A phenylalanine sits on a strand of human RNA-binding protein 12 (RBM12), at a site it shares with a tyrosine, an arginine and several lysines and glutamines. RBM12 is our target, and the binder is an antibody Fv.

Target sequence: FCVYLKGLPFEAENKHVIDFFKKLDIVEDSIYIAYGPNGKATGEGFVEFRNEADYKAALCRHKQYMGNRFIQVHPITK

Starting design: VH: QVQLVQSGAEVKKPGASVKVSCKASGYTFTSYDMNWVRQAPRQGLEWMGMIQPSEDETNYAQKFKDRVTMTRDTSTSTVYMELSSLRSEDTAVYYCARSGEDTGDYYFDYWGQGTLVTVSS VL: DIVMTQTPLSLSVTPGQPASISCRSSESLLYSDGETYFYWYLHKPGQPPQLLIYLGSNRASGVPDRFSGSGSGTDFTLKISRVEAEDVGVYYCMQSIDLPYTFGGGTKVEIK

Predicted starting complex, target first:
Amino acid sequence: FCVYLKGLPFEAENKHVIDFFKKLDIVEDSIYIAYGPNGKATGEGFVEFRNEADYKAALCRHKQYMGNRFIQVHPITK
Amino acid sequence: QVQLVQSGAEVKKPGASVKVSCKASGYTFTSYDMNWVRQAPRQGLEWMGMIQPSEDETNYAQKFKDRVTMTRDTSTSTVYMELSSLRSEDTAVYYCARSGEDTGDYYFDYWGQGTLVTVSS
Amino acid sequence: DIVMTQTPLSLSVTPGQPASISCRSSESLLYSDGETYFYWYLHKPGQPPQLLIYLGSNRASGVPDRFSGSGSGTDFTLKISRVEAEDVGVYYCMQSIDLPYTFGGGTKVEIK
Repeated sequence: FCVYLKGLPFEAENKHVIDFFKKLDIVEDSIYIAYGPNGKATGEGFVEFRNEADYKAALCRHKQYMGNRFIQVHPITK
Repeated sequence: QVQLVQSGAEVKKPGASVKVSCKASGYTFTSYDMNWVRQAPRQGLEWMGMIQPSEDETNYAQKFKDRVTMTRDTSTSTVYMELSSLRSEDTAVYYCARSGEDTGDYYFDYWGQGTLVTVSS
Repeated sequence: DIVMTQTPLSLSVTPGQPASISCRSSESLLYSDGETYFYWYLHKPGQPPQLLIYLGSNRASGVPDRFSGSGSGTDFTLKISRVEAEDVGVYYCMQSIDLPYTFGGGTKVEIK
């Protein structure tokens, strides 16, 4: 139960991702924050949820704000 | 079709509060965000904040954060904006404006007719 | 806050002639999804504002093709190929990449 994140702020850290998904059961060591093709922060990331209910709730946070930037939350199923 | 109808004009004294309503029709109320934008006389447009009706989540511009409250009533498809501790500088036309869609766009496609709030001694 | 700077402040145009309005943002409006969160609105006298251009260059439904938006990153232009009497009003640019959403100061377009 993975989601793909877009729009992460330049200074985003694992703690900000944890707070954005507050009250959901995330796999904390699955949190990944990416750099872009030119070495610049892309604002992309990934995180895994332990159950389907929390995964579905995470998708409902699509377009909610982390600081002043909205975060896109997209489904990834394997 | 899509229609946003606002409450009527208000005259208030400094220090009072005003509550403006915006009733939505012609679409699924909880699927879109509602924004509030004001225009003071001879001034430009100023975004005040927004509410996500499905989650009752709000985001306020820092300038208004201590004085503005946005609420909704999903049973009447109505959004409310309350501005407290009014000053003469708050004299403006207040607009509600719809945003958000499945495409994830943050632009205002439909606007209410505007509500004039006059703050005078 | 992202500052949106419009020029000119006003524009007086002979009917049928072109008009051009510029807007510059203090930061890039390109989001990580490849979209540019930039918009043009027209505020006609006695009406609420109306959307003209969304996501950089797309015309909103019902907007005549004499309106075109262009630009990238921080520099944007609205062009009216042939100004008509109905185009009178104040044009505002806006960004929605960061909170608070911010508007330009406006450009008043008049017919001379």

Every structure and binding outcome here comes from computational prediction, and none is measured. Numbering runs sequentially along each chain, and we compare each mutant with the template, the best design so far.

## Heavy-chain Y106V

Is binding lost with heavy-chain Y106V?

Result: No, it is predicted to be preserved. In CDR-H3, Tyr106 hydrogen-bonds to the backbone of target Lys63 and rests against Lys63 and Phe70. Valine gives this up and only grazes target Tyr65. New contacts may compensate, including a salt bridge from heavy-chain Asp105 to target Lys63. We keep the template.

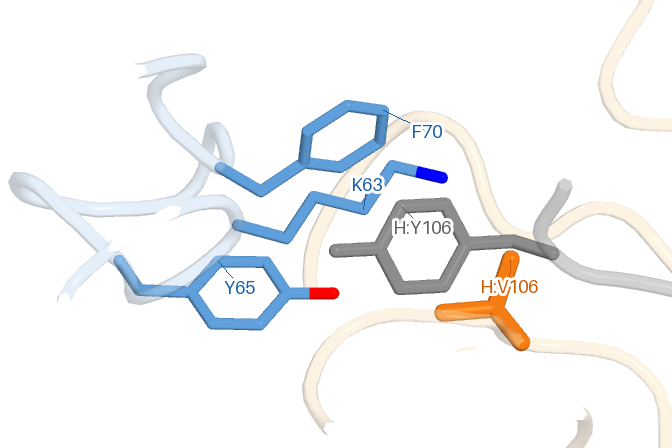
Heavy-chain Y106V, with the old side chain gray, the new one orange, and target Lys63, Tyr65 and Phe70 blue. Only one of the repeated predictions is pictured each time, with dashes for its possible hydrogen bonds; a bond that most other predictions lack is treated as absent in the text.

## Light-chain L99Y

Is binding impaired by light-chain L99Y?

Result: Yes, modelled binding is impaired. Either CDR-L3 residue lies against target Tyr65 and Asn68 and makes a backbone hydrogen bond with the latter. The losses come elsewhere: heavy-chain Met50 leaves target Tyr65, and light-chain Ile97 leaves target Arg69. The larger ring may unsettle its neighbours, and leucine stays.

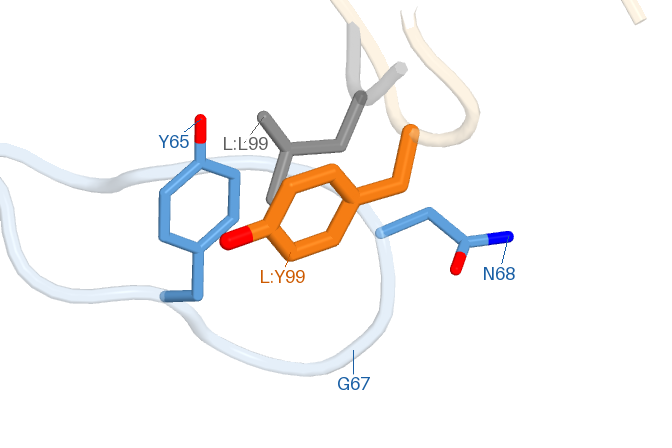
Light-chain L99Y beside target Tyr65, Gly67 and Asn68.

## Light-chain S32T

Would light-chain S32T be a step backward?

Result: No, a predicted step forward. In CDR-L1, Ser32 only brushes target Lys6 and Gly7, whereas threonine hydrogen-bonds to target Gln72. Both carry a hydroxyl, so threonine's extra methyl may help to orient it. This mutant becomes the template.

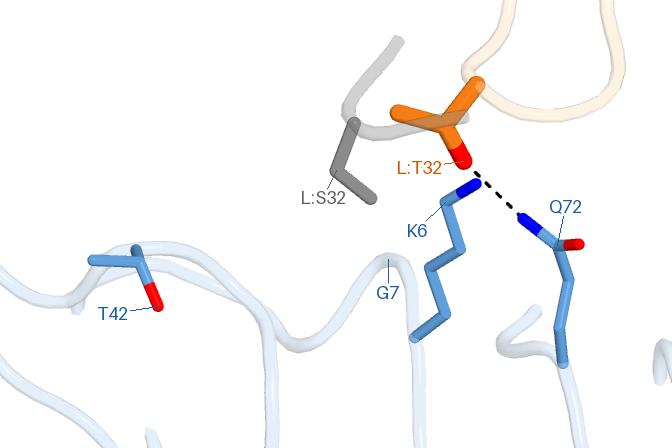
Light-chain S32T near target Lys6, Gly7 and Gln72.

## Light-chain Y31L

What should we expect of light-chain Y31L relative to the template?

Result: Expected binding is severely impaired. Tyr31, in CDR-L1, lies across target Arg69, Phe70 and Gln72 and hydrogen-bonds to the Phe70 backbone. Leucine retains only the packing against Phe70, and light-chain Thr32 loses its bond to target Gln72. Hydrophobicity alone seems a poor replacement for a ring with a hydroxyl. Tyrosine stays.

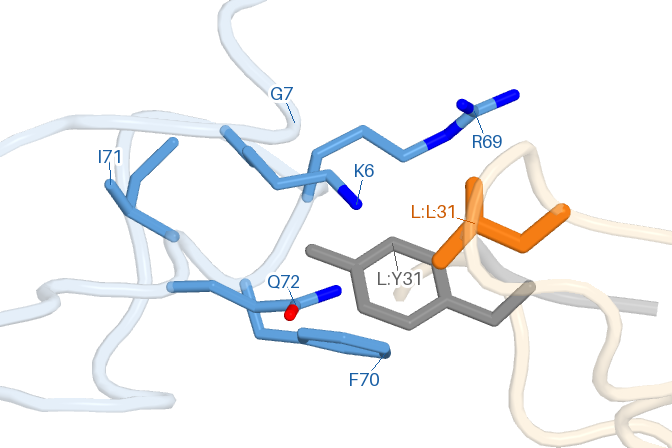
Light-chain Y31L with target Arg69, Phe70 and Gln72.

## Heavy-chain D33L

How would you characterise the effect of heavy-chain D33L?

Result: Neutral, with computed binding about the same. Neither aspartate nor leucine makes lasting contact with the target from this CDR-H1 position, which may be why removing the charge matters so little. The template stands.

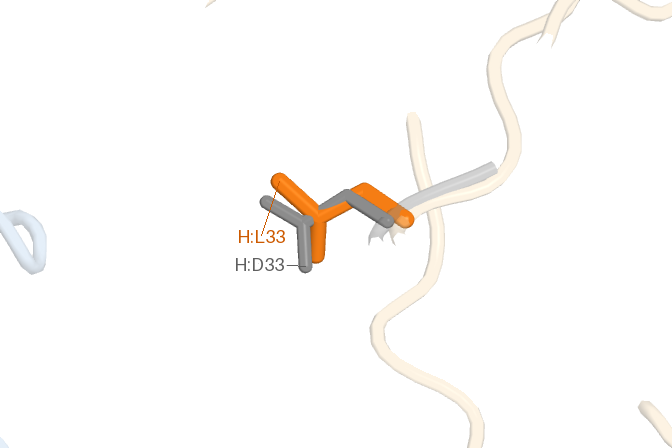
Heavy-chain D33L, with no target residue near enough to draw.

## Heavy-chain D33Y

Does the heavy-chain D33Y mutant bind less well than the template?

Result: No, it is predicted to bind better. Tyrosine just reaches target Tyr65, where aspartate and leucine have no steady contact. Its longer reach may help, although so light a touch hardly explains the gain. D33Y joins light-chain S32T in the template.

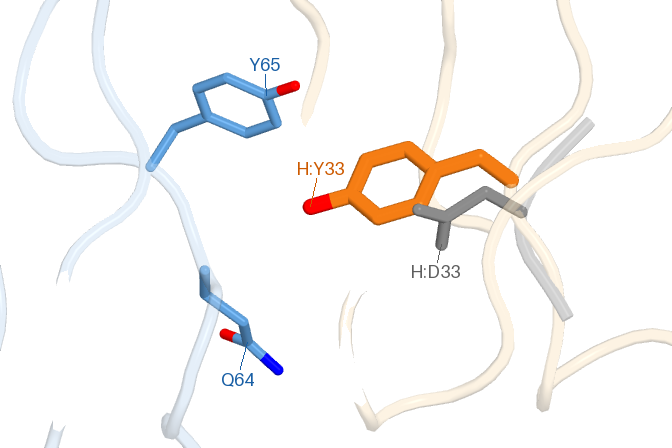
Heavy-chain D33Y near target Gln64 and Tyr65.

## Heavy-chain Y33N with light-chain D98M

Is binding lost with heavy-chain Y33N and light-chain D98M together?

Result: Yes, predicted binding declines. Heavy-chain Asn33 falls short of target Tyr65. In CDR-L3, methionine leans on target Asn68 and Arg69 but cannot replace aspartate's salt bridge to that arginine. Either loss could be responsible, and we keep neither substitution.

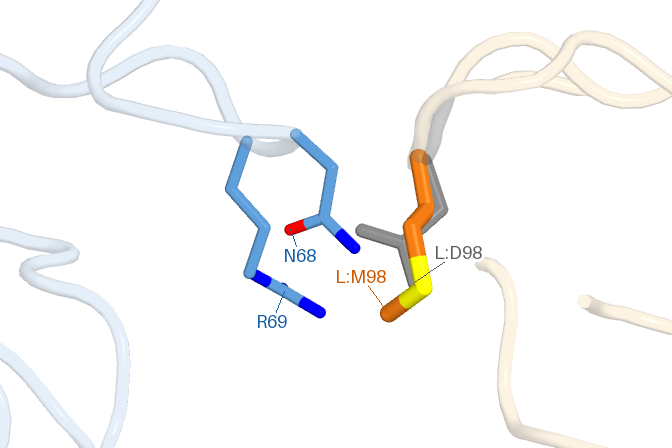
Light-chain D98M beside target Asn68 and Arg69.

## Light-chain I97K

Is binding impaired by light-chain I97K?

Result: Yes, modelled binding is greatly impaired. Ile97, in CDR-L3, rests against target Arg69. Lysine puts a positive charge close to that positive side chain, making repulsion the likely cause. Isoleucine stays.

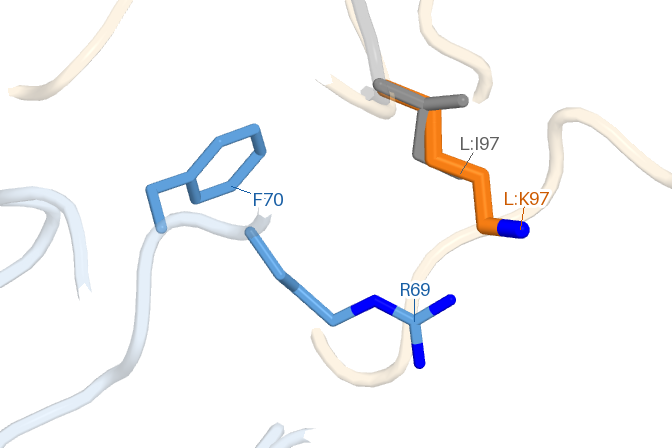
Light-chain I97K beside target Arg69 and Phe70.

## Light-chain Y31N with T32R

Would light-chain Y31N with T32R be a step backward?

Result: Yes, predicted binding worsens sharply. In the template, light-chain Tyr31 touches target Gly7, Lys63, Phe70 and Gln72, while its neighbour Thr32 hydrogen-bonds to target Lys6 and Gln72. The mutant cannot be placed reliably on the target, so we can neither describe new contacts nor divide the blame. The template stands.

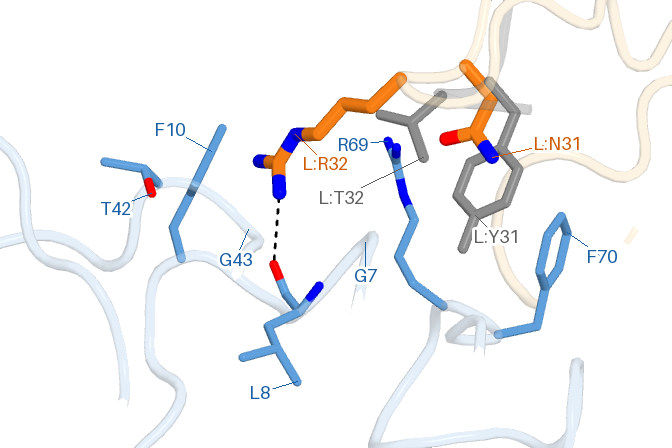
Light-chain Y31N and T32R, drawn with target Gly7, Arg69 and Phe70.

## Light-chain Y31V with D98R

What should we expect of light-chain Y31V combined with D98R?

Result: Expected binding falls far below the template's. Again the mutant's position is too uncertain to read contacts from. Chemistry suggests two problems: valine lacks the hydroxyl that reaches the backbone of target Phe70, and arginine reverses the charge paired with target Arg69. Neither substitution is kept.

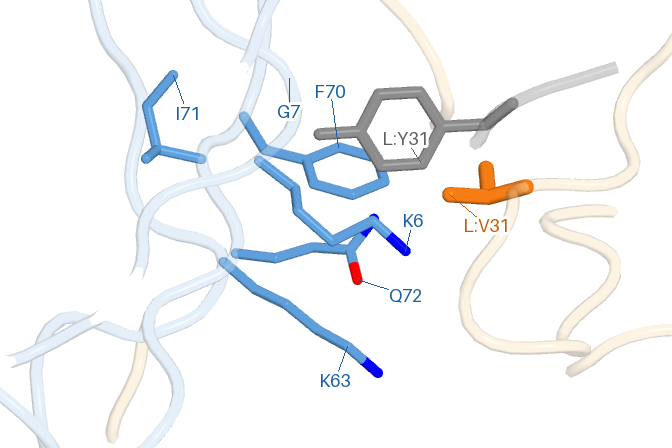
Light-chain Y31V, drawn with target Gly7, Lys63, Phe70 and Gln72.

## Heavy-chain E101W with light-chain D98E

How would you characterise heavy-chain E101W together with light-chain D98E?

Result: Mildly favourable, as computed binding improves slightly. In CDR-H3, Glu101 has no stable partner on the target, whereas tryptophan lies against target Gln64 and hydrogen-bonds to it, partly through backbone. Light-chain Glu98 preserves the salt bridge to target Arg69 and adds packing there, though light-chain Ile97 loses its own. Heavy-chain Gly104 gains a backbone hydrogen bond to target Lys63. We cannot credit either substitution alone, and both enter the template.

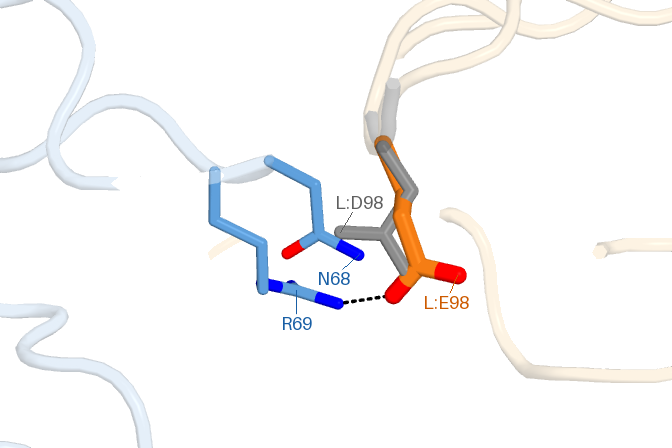
Light-chain D98E beside target Asn68 and Arg69.

## Heavy-chain Y106H

Does the heavy-chain Y106H mutant bind less well than the template?

Result: No, about as well in the prediction. Like tyrosine, histidine bonds to the backbone of target Lys63 and sits against Tyr65 and Phe70. It adds a hydrogen bond to Tyr65, but heavy-chain Trp101 and Gly104 lose their backbone bonds to the target. Gains and losses may cancel, and we keep tyrosine.

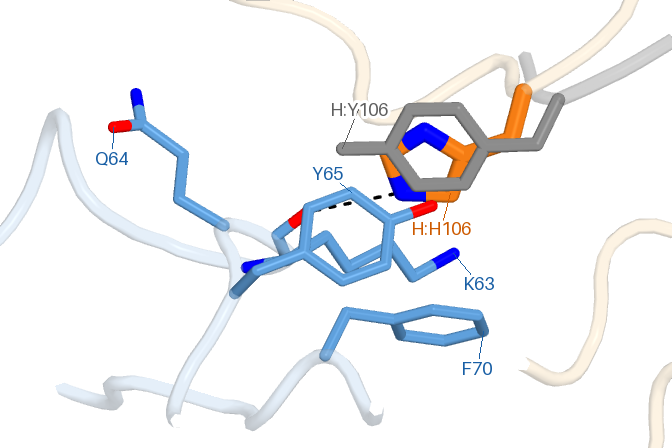
Heavy-chain Y106H among target Lys63, Gln64, Tyr65 and Phe70.

## Light-chain Y31M

Is binding lost with light-chain Y31M?

Result: Yes, modelled binding declines steeply. Methionine still touches target Phe70, but gives up tyrosine's bond to that residue's backbone and its packing against Gly7 and Gln72. As with leucine, a nonpolar chain seems unable to do the work of a hydroxyl-bearing ring. The template stands.

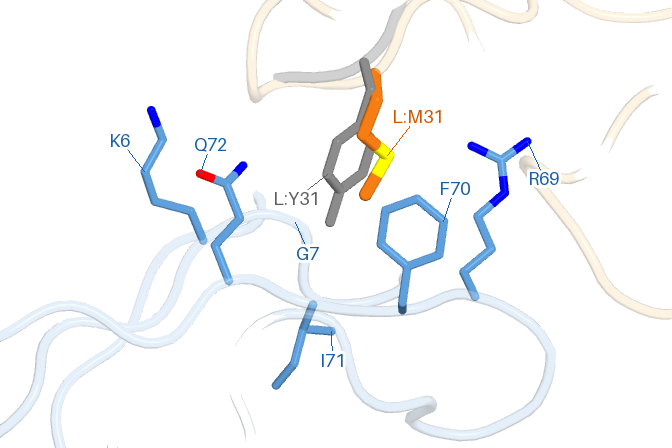
Light-chain Y31M with target Gly7, Phe70 and Gln72.

## Heavy-chain T103Q

Is binding impaired by heavy-chain T103Q?

Result: Yes, it is predicted to be impaired. Both residues merely skim target Lys63, so their own contacts explain little. Nearby, however, heavy-chain Trp101 loses its hydrogen bonds to target Gln64, and heavy-chain Gly104 its bond to target Lys63. Threonine may help to shape CDR-H3, and it stays.

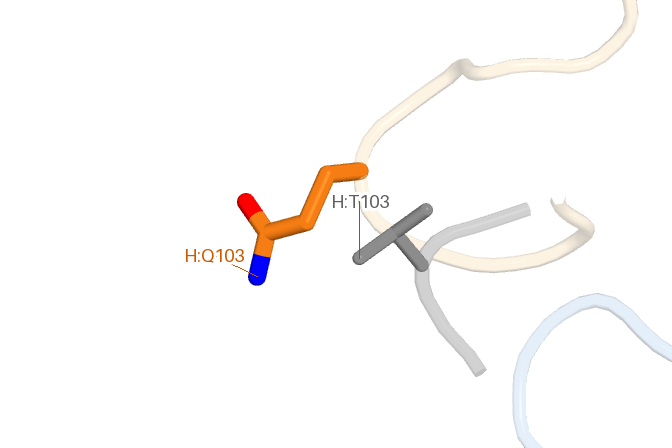
Heavy-chain T103Q, with the old binder overlaid on the new pose and no target residue near enough to draw.

## What does this target want?

The best design carries heavy-chain D33Y and E101W with light-chain S32T and D98E. Its predicted binding is far better than the starting design's, with moderate confidence in the modelled interface.

Final design: VH: QVQLVQSGAEVKKPGASVKVSCKASGYTFTSYYMNWVRQAPRQGLEWMGMIQPSEDETNYAQKFKDRVTMTRDTSTSTVYMELSSLRSEDTAVYYCARSGWDTGDYYFDYWGQGTLVTVSS VL: DIVMTQTPLSLSVTPGQPASISCRSSESLLYTDGETYFYWYLHKPGQPPQLLIYLGSNRASGVPDRFSGSGSGTDFTLKISRVEAEDVGVYYCMQSIELPYTFGGGTKVEIK

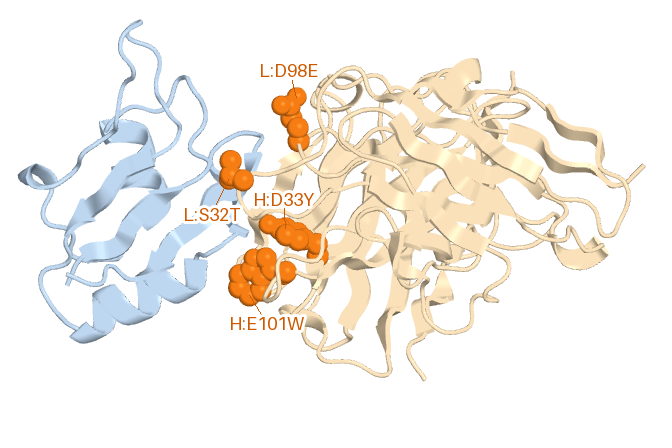
The final complex, with the target pale blue, the binder pale orange and side chains that differ from the start as orange spheres.

On the light chain, the predictions favour Tyr31 above all, spread over target Phe70 and bonded to its backbone. Every mutant lacking it fares far worse. They also favour Thr32 for hydrogen bonding to target Gln72, an acidic residue at position 98 facing target Arg69, and leucine over tyrosine at position 99, beside target Tyr65 and Asn68.

On the heavy chain, they favour Tyr33, which joins Met50 against target Tyr65, and threonine over glutamine at position 103. Heavy-chain Trp101 appears to suit target Gln64, though it is never tested alone. Heavy-chain position 106 is more forgiving than its contacts suggest, accepting valine or histidine.

The predictions argue against smaller side chains at light-chain position 31, positive charge near target Arg69, and substitutions that disturb neighbouring contacts without enough in return.